The target is the acyl-coenzyme A thioesterase THEM4 from Carboxydothermus.

Target sequence: MNEEEKSPNYCFACGKDNPYGLKLEFSYINDEAVAEFTARPEHQGYNGVMHGGLIATLLDEAMAQWLSFNGVRAVTAEMSIKFKKPVPIGVPLTVKGKMIYKKRKIYEMEGYVFGPEEQILAFAVAKFWQTEGEK

Starting binder sequence: SRSQRDKRRAILRFAARRYSKEFTEALRKYVRLELGDVKFSLIDFIDFNQDWHEQGKLSPKNARTFVREFVAKARAQ

Structure prediction before any mutation:
């Protein structure tokens, strides 16, 4: 028997093998984690508008990806979100994450969902806890 | 308090990454003078800052008014 593949290839947000996943692909540009994303009809909450929980997934993943690019393993401890404008289905979005500051094992992060022309549609501030070493 | 000191440091680091040195120093001055012991959340500060930014109102000479209006908003909650 072959061993099963492990880890993030099944992640809902960035895993390439999750058939229901968002398949986000982040790059690290100018100290920010950045991805492009266009929501499909299966991502809607209200007709034509992205579900708020999936918007939260975009924000959480962007902040987590910044940490990953910087060699930090962490878990989301808390997140506050402002939903400023509807996030329409079928519109190209830019999703960004970056650090505000770090104190001990706590990283305070900010995340953004931009529509066209850099319009802010939603943003978050979150605390991430740096985890200890793994197996 | 320590929580409030951490939040003040966060807003100054937020500003330093985004705005001129002149604005950031003006913000530091008026945060020290006007904010006092007012309780606020970081996300509310960033939201307020973004509203002012989108209106083109952020400048060193408007920094005092910016802080005073934020304090008023924070106290109304």

The structures and effects on binding described here are computed predictions, plausible estimates rather than measurements.

Predicted affinity for the target after E69K is about unchanged. Position 69 lies in the binder's fourth helix, and neither glutamate nor lysine keeps up any contact with the target, which probably explains why reversing the charge matters so little. The starting design remains the reference, the best design so far and the one each new variant is made from.

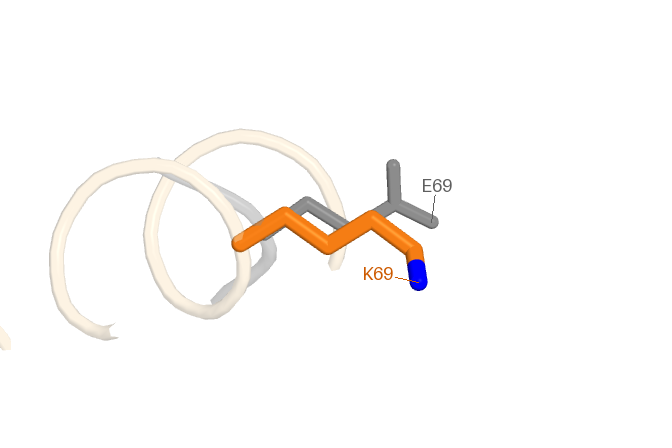
E69K, with no target residue near enough to draw; close-ups show the old side chain in gray, the new one in orange and target residues in blue. The close-ups each come from a single predicted structure, whose polar contacts are dashed; some don't hold up in repeat predictions, and the text doesn't count them.

For the Q50Y variant, we would expect weaker binding than for the reference. Q50, in the binder's third helix, hydrogen bonds to target Y112 and rests against target I120. Tyrosine keeps the I120 contact but loses the bond, and binder F14 parts from target E110. New contacts, from binder L42 to target I100 and binder E54 to target K85, apparently do not compensate. The rigid ring may fit less well than the flexible amide, and Q50 stays.

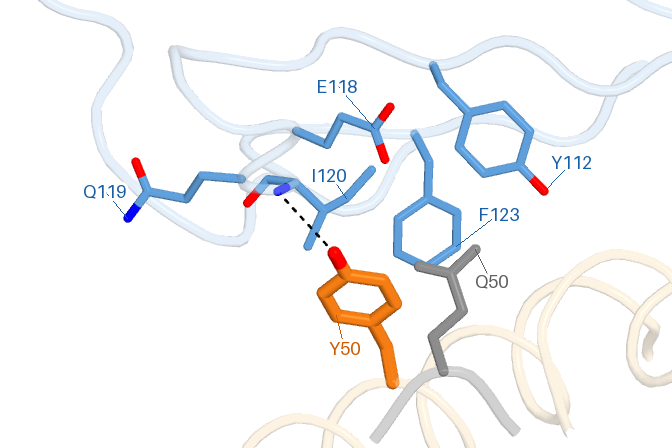
Q50Y, with target Y112, I120 and F123.

With D44H, interaction with the target is predicted to be essentially unaffected. D44, also in the third helix, forms a salt bridge with target K82, which histidine only grazes. Binder Q50 meanwhile gains a hydrogen bond to target K84. The salt bridge seems dispensable, or at least replaceable, but the reference is kept.

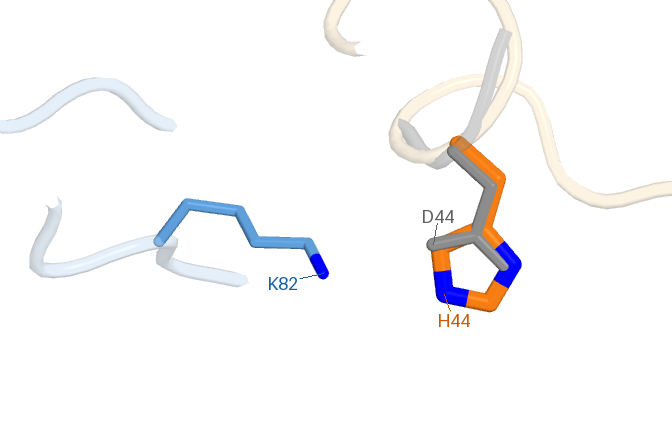
D44H, with target K82.

Relative to the reference, R17V is expected to give a roughly equivalent binder. From the first helix, R17 reaches across to hydrogen bond with the backbone of target M99. Valine cannot make this bond and merely brushes target K98. The bond therefore appears to add little, perhaps because water can satisfy the same groups. The change is not adopted.

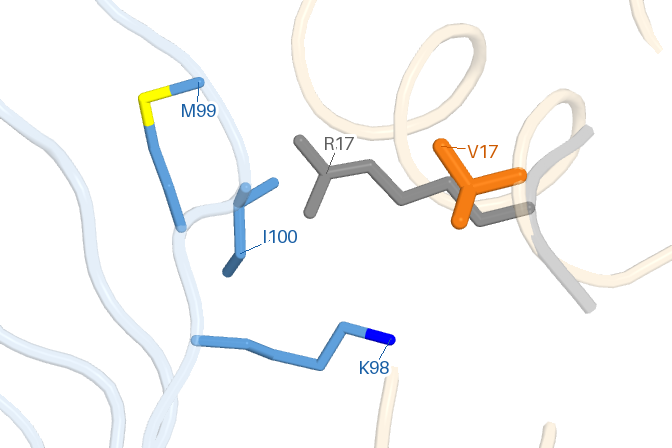
R17V, with target K98, M99 and I100.

Together, R18K, I43K and Q50N probably leave the binder holding the target much less tightly. The variant cannot be placed with confidence, so only the old contacts offer clues. R18 sits near the like charge of target K98, and lysine retains that charge. Q50N shortens the side chain that bonds to target Y112. I43, in the third helix, nestles among target S80, I81, K82, F123 and V125, where a charged lysine would be costly to bury. That makes I43K a likely but unproven cause, and all three changes are dropped.

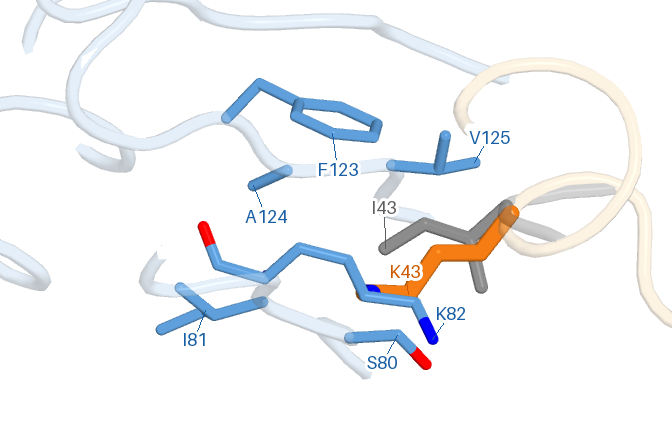
I43K laid onto the earlier design's pose, with target S80, I81, K82, F123 and V125.

Computed affinity after D44T is sharply reduced, and no reliable binding arrangement emerges. Loss of the salt bridge to target K82 is an insufficient explanation, since histidine gives it up harmlessly. Threonine branches close to the backbone and might disturb the helix beside binder I43, but the contacts do not settle this. D44 stays.

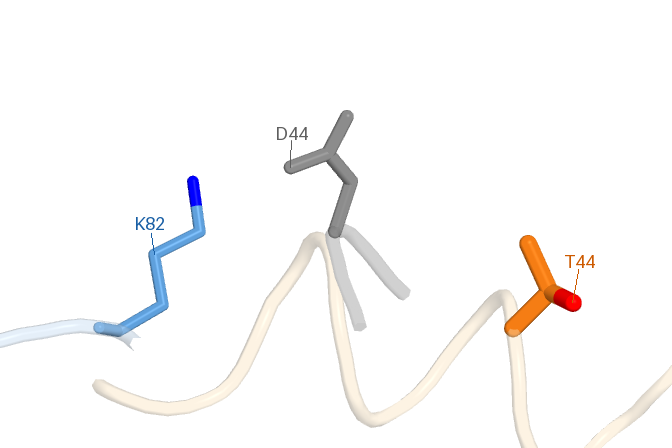
D44T laid onto the earlier design's pose, with target K82.

For the variant with F14Y, R17Y and D47V, we would expect much weaker binding than for the reference. Its position on the target is uncertain. In the reference, F14 of the first helix lies against target E110, and R17 bonds to the target backbone. D47, in the third helix, touches target F123 and forms salt bridges with target K82 and K84. Valine cannot pair with those lysines, and the tyrosines alter the first helix's binding face. The effects cannot be separated, and the set is discarded.

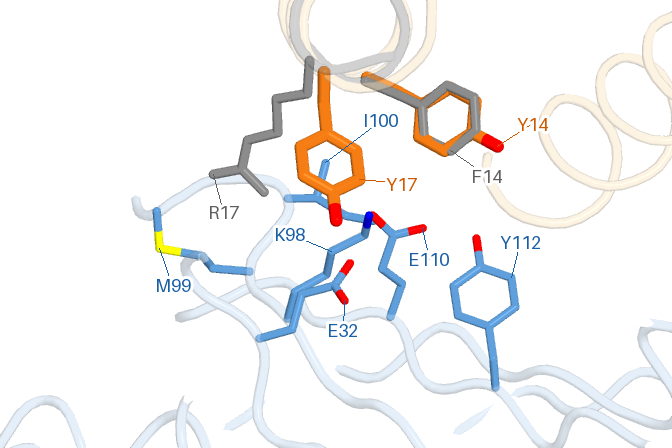
R17Y and F14Y laid onto the earlier design's pose, with target K98, M99, I100, E110 and Y112.

With R2Y, R13V and L42I, interaction with the target is predicted to be favoured. R2, in the binder's opening loop, places a positive charge near target K103. Tyrosine removes that likely repulsion, settles against target Y101, I106 and K127, and hydrogen bonds to target E108. V13, in the first helix, has only slight contact with target Y101, on which the arginine had rested. I42, in the third helix, keeps leucine's contacts with target E108 and V125.

The binder also gains hydrogen bonds from its S1 backbone to target K103 and from D6 to target Y101, while its I43 now reaches target A124. The contacts point most to Y2, although this variant does not isolate it. All three changes enter the new reference.

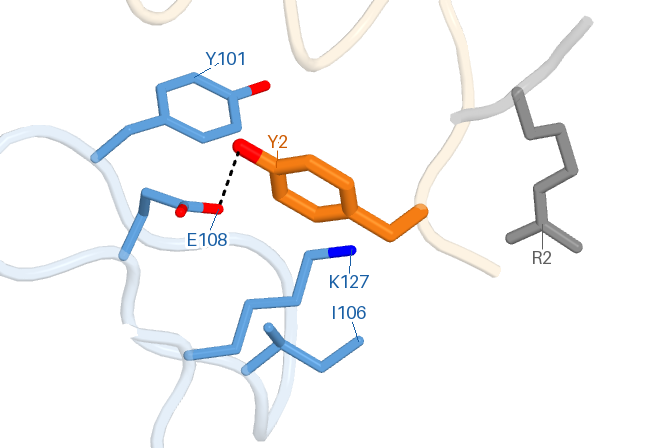
R2Y, with the old binder laid onto the new pose, and target Y101, I106, E108 and K127.

Relative to this reference, S1Y, Y2D and F14N are predicted to make a far poorer binder. Both loop positions lose their hold on the target, and binder D6 comes away from target Y101 and K103. N14 leaves target E110 to hydrogen bond with the backbone of target I100. The binder shifts, bringing its K7 and I11 against target Y101. Aspartate lacks the ring of Y2 and could be repelled by target E108, but any of the changes may contribute. None is retained.

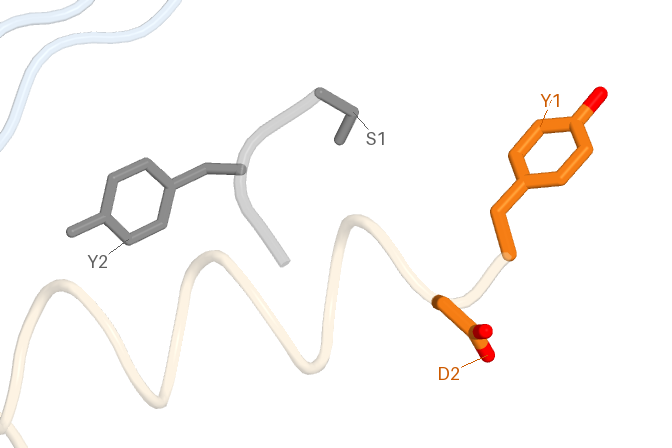
Y2D and S1Y, with the old binder laid onto the new pose and no target residue near enough to draw.

The combination of D6W, R17I and Q50V probably leaves the binder attached much less tightly, and the model finds no trustworthy placement for it. D6, in the first helix, hydrogen bonds to target Y101 and forms a salt bridge with target K103. Tryptophan removes the charge and adds considerable bulk. The other changes remove R17's bond to the target backbone and shorten Q50, which now lies against target I120 and F123. Since valine is tolerated at 17, suspicion falls more on positions 6 and 50. The reference stands.

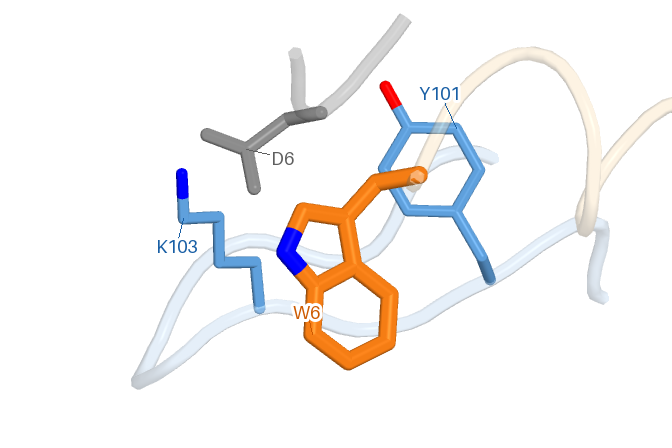
D6W, with target Y101 and K103.

Predicted affinity after V13R, I42L and N49D is reduced. The first two changes restore starting residues: R13 again rests on target Y101, and L42 touches target I100 as well as E108 and V125. Position 49, in the third helix, makes no lasting target contact with either side chain. The contacts do not explain the decline, which could come from either reversal or from the new charge at 49. The changes are left behind.

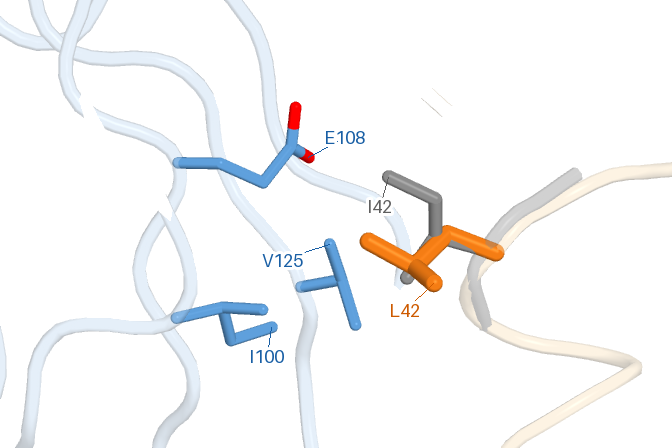
I42L, with target I100, E108 and V125.

For the A10Y variant, we would expect far weaker binding than for the reference. A10, in the first helix, fits against target Y101. Tyrosine extends to target I100 and E108 as well, but binder Y2 loses target Y101 and I106, and the bond from binder S1 to target K103 disappears. The large ring seems to win its own contacts by dislodging the opening loop. Alanine is kept.

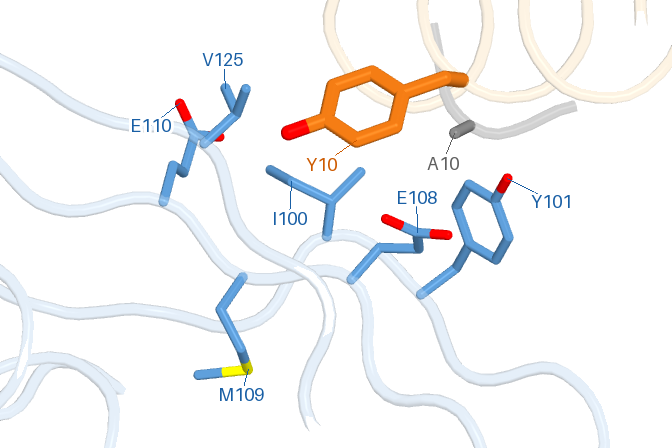
A10Y, with target I100, Y101, E108 and V125.

With I43P, interaction with the target is predicted to be strongly disfavoured. Proline still touches target S80 and V125 but loses I81, K82, F123 and A124. It fills less of this largely hydrophobic patch and, lacking a backbone NH, may also distort the helix. I43 stays.

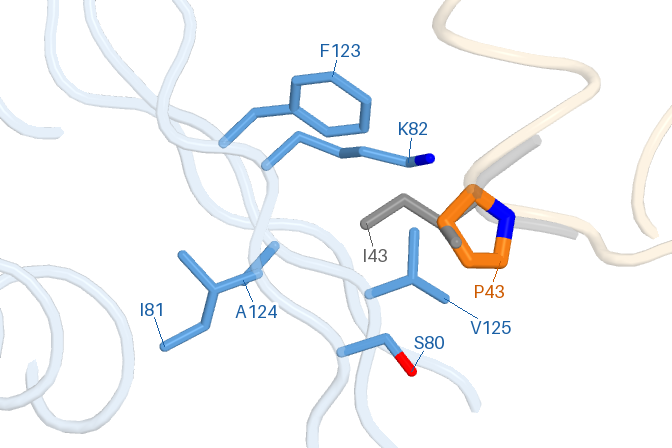
I43P, with target S80, I81, K82, F123, A124 and V125.

Relative to the reference, D6N is expected to give a poorer binder. Asparagine hydrogen bonds to target K103, but the salt bridge and the bond to target Y101 are gone. Binder S1 also loses K103, and binder Y2 loses target Y101 and I106. Because the two side chains are so similar in size, the result suggests that the carboxylate itself helps secure this end of the binder. D6 is retained.

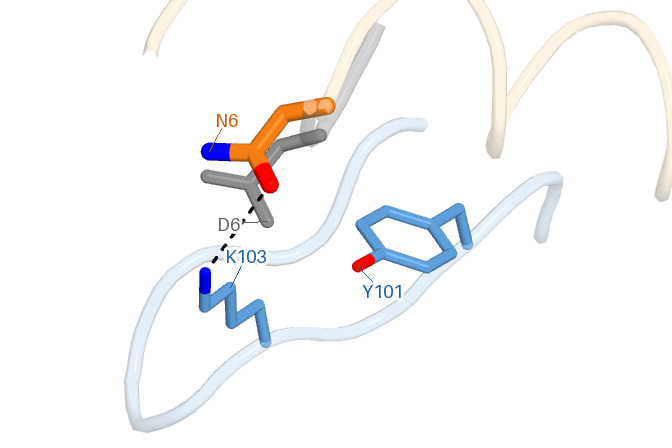
D6N, with target Y101 and K103.

Probably, I42A, D44P and D51E together leave the binder holding the target far less tightly. No dependable bound structure is obtained. Alanine removes much of the side chain that meets target E108 and V125. Proline sacrifices the salt bridge to target K82 and may strain the third helix. D51E seems milder, lengthening an acid that only skims target K84 in the reference. Their individual shares are unknown, and none is carried forward.

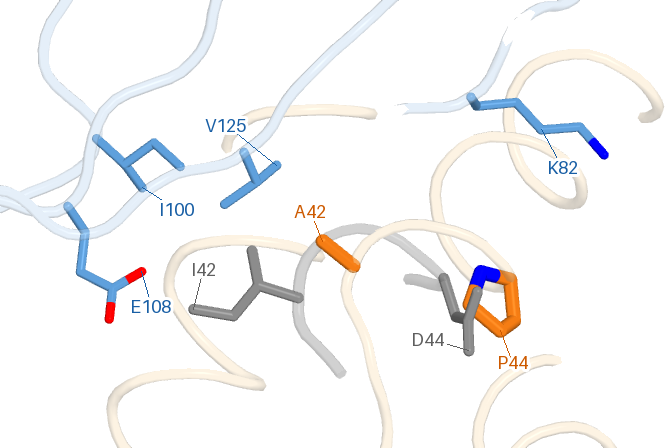
I42A and D44P, with target K82, I100, E108 and V125.

Computed affinity after A10W is greatly reduced. Like tyrosine, tryptophan spreads over target I100, Y101 and E108, and the neighbouring contacts suffer: binder S1 loses target K103, Y2 loses target I106, and D6 loses its bond to target Y101. A new salt bridge from binder R17 to target D31 does not rescue the variant. Both aromatic replacements suggest that there is little room here, and A10 stays.

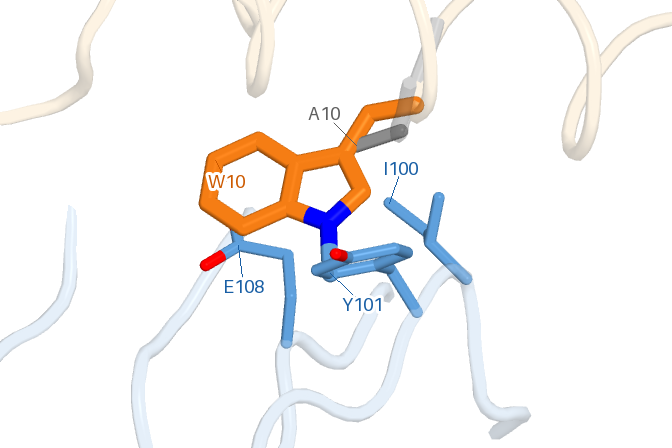
A10W, with target I100, Y101 and E108.

For the variant with Y2M, R18K and I43L, we would expect much weaker binding than for the reference. Methionine touches target Y101 and E108 but cannot supply tyrosine's hydroxyl bond, and it misses target I106 and K127. In the reference, binder R18 forms a salt bridge with target E110, whereas lysine only brushes target Y112. L43 keeps most of isoleucine's contacts but loses target I81. Several modest losses may be adding up, and the set is rejected.

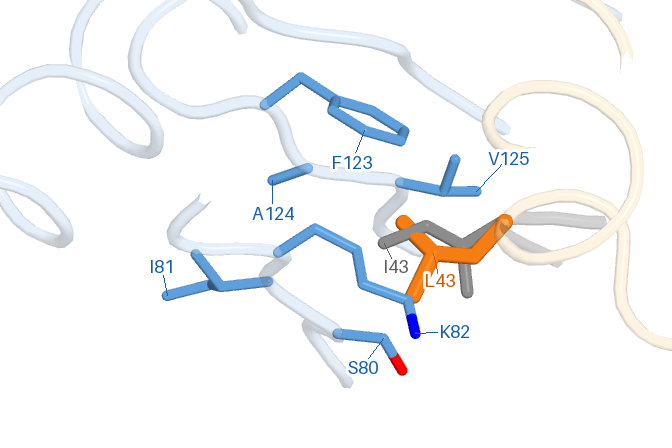
I43L, with target S80, I81, K82, F123, A124 and V125.

With F14Y, interaction with the target is predicted to be favoured. Both rings lie against target E110, and the only new contact is between binder Y2 and target E108. The hydroxyl may suit these polar surroundings, but no new hydrogen bond appears, so the contacts leave the gain largely unexplained. The earlier setback involving F14Y may thus reflect its companion changes or the different background. This variant becomes the reference.

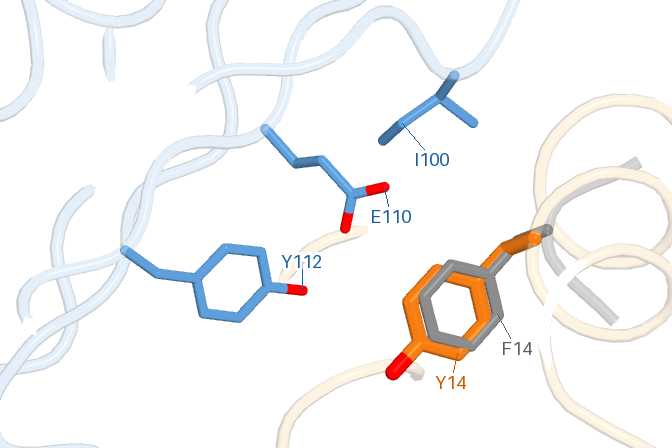
F14Y, with target I100, E110 and Y112.

Relative to the reference, Y2R is predicted to make a poorer binder. The restored arginine gives up target Y101, I106, E108 and K127 and only grazes the like-charged K103. Binder S1 loses its bond to K103, and binder D6 parts from target Y101. This single change supports the inference that Y2 both grips the target and steadies its neighbours. Tyrosine stays.

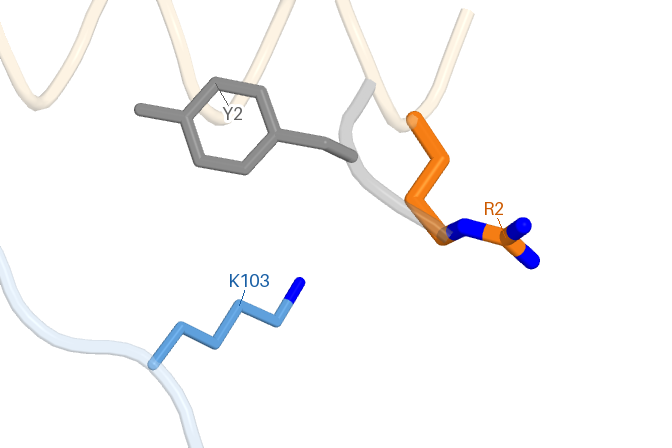
Y2R, with the old binder laid onto the new pose, and target K103.

The best design overall carries R2Y, R13V, F14Y and L42I. It is predicted to bind far better than the starting design, and its interface is modelled with confidence.

Final binder sequence: SYSQRDKRRAILVYAARRYSKEFTEALRKYVRLELGDVKFSIIDFIDFNQDWHEQGKLSPKNARTFVREFVAKARAQ

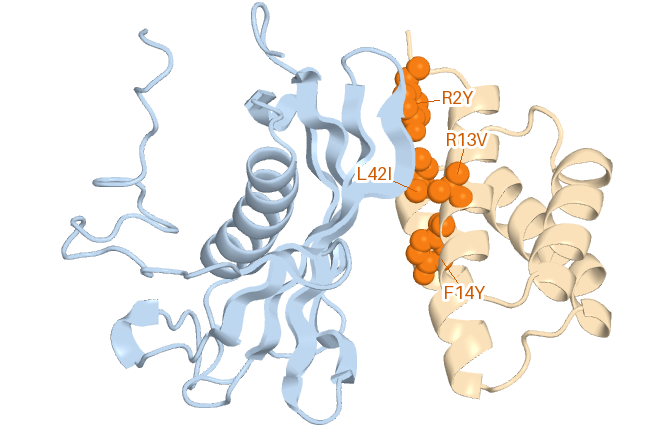
The final complex, with the target in pale blue, the binder in pale orange and the side chains that differ from the start as orange spheres.

The predictions favour a binder that holds the target's strands in two regions. Around target Y101, K103, I106 and E108, they favour tyrosine at binder position 2 for its ring and hydroxyl, aspartate at 6 for its charge, and a small residue at 10. Nearby, tyrosine is preferred to phenylalanine at 14, against target E110, which also pairs with binder R18. Around target F123 and V125, the favoured design presents hydrophobic I42, I43 and I46, with I43 the best supported. Binder D44, D47 and D51 face target K82 and K84, and glutamine does better than tyrosine at 50.

Binder positions 17 and 69 tolerate the single changes tried, and 44 accepts histidine. The predictions argue against large aromatics at 10, arginine at 2, neutralising D6, proline at 43 and threonine at 44. Added contacts are a poor bargain here when they displace the binder's opening loop.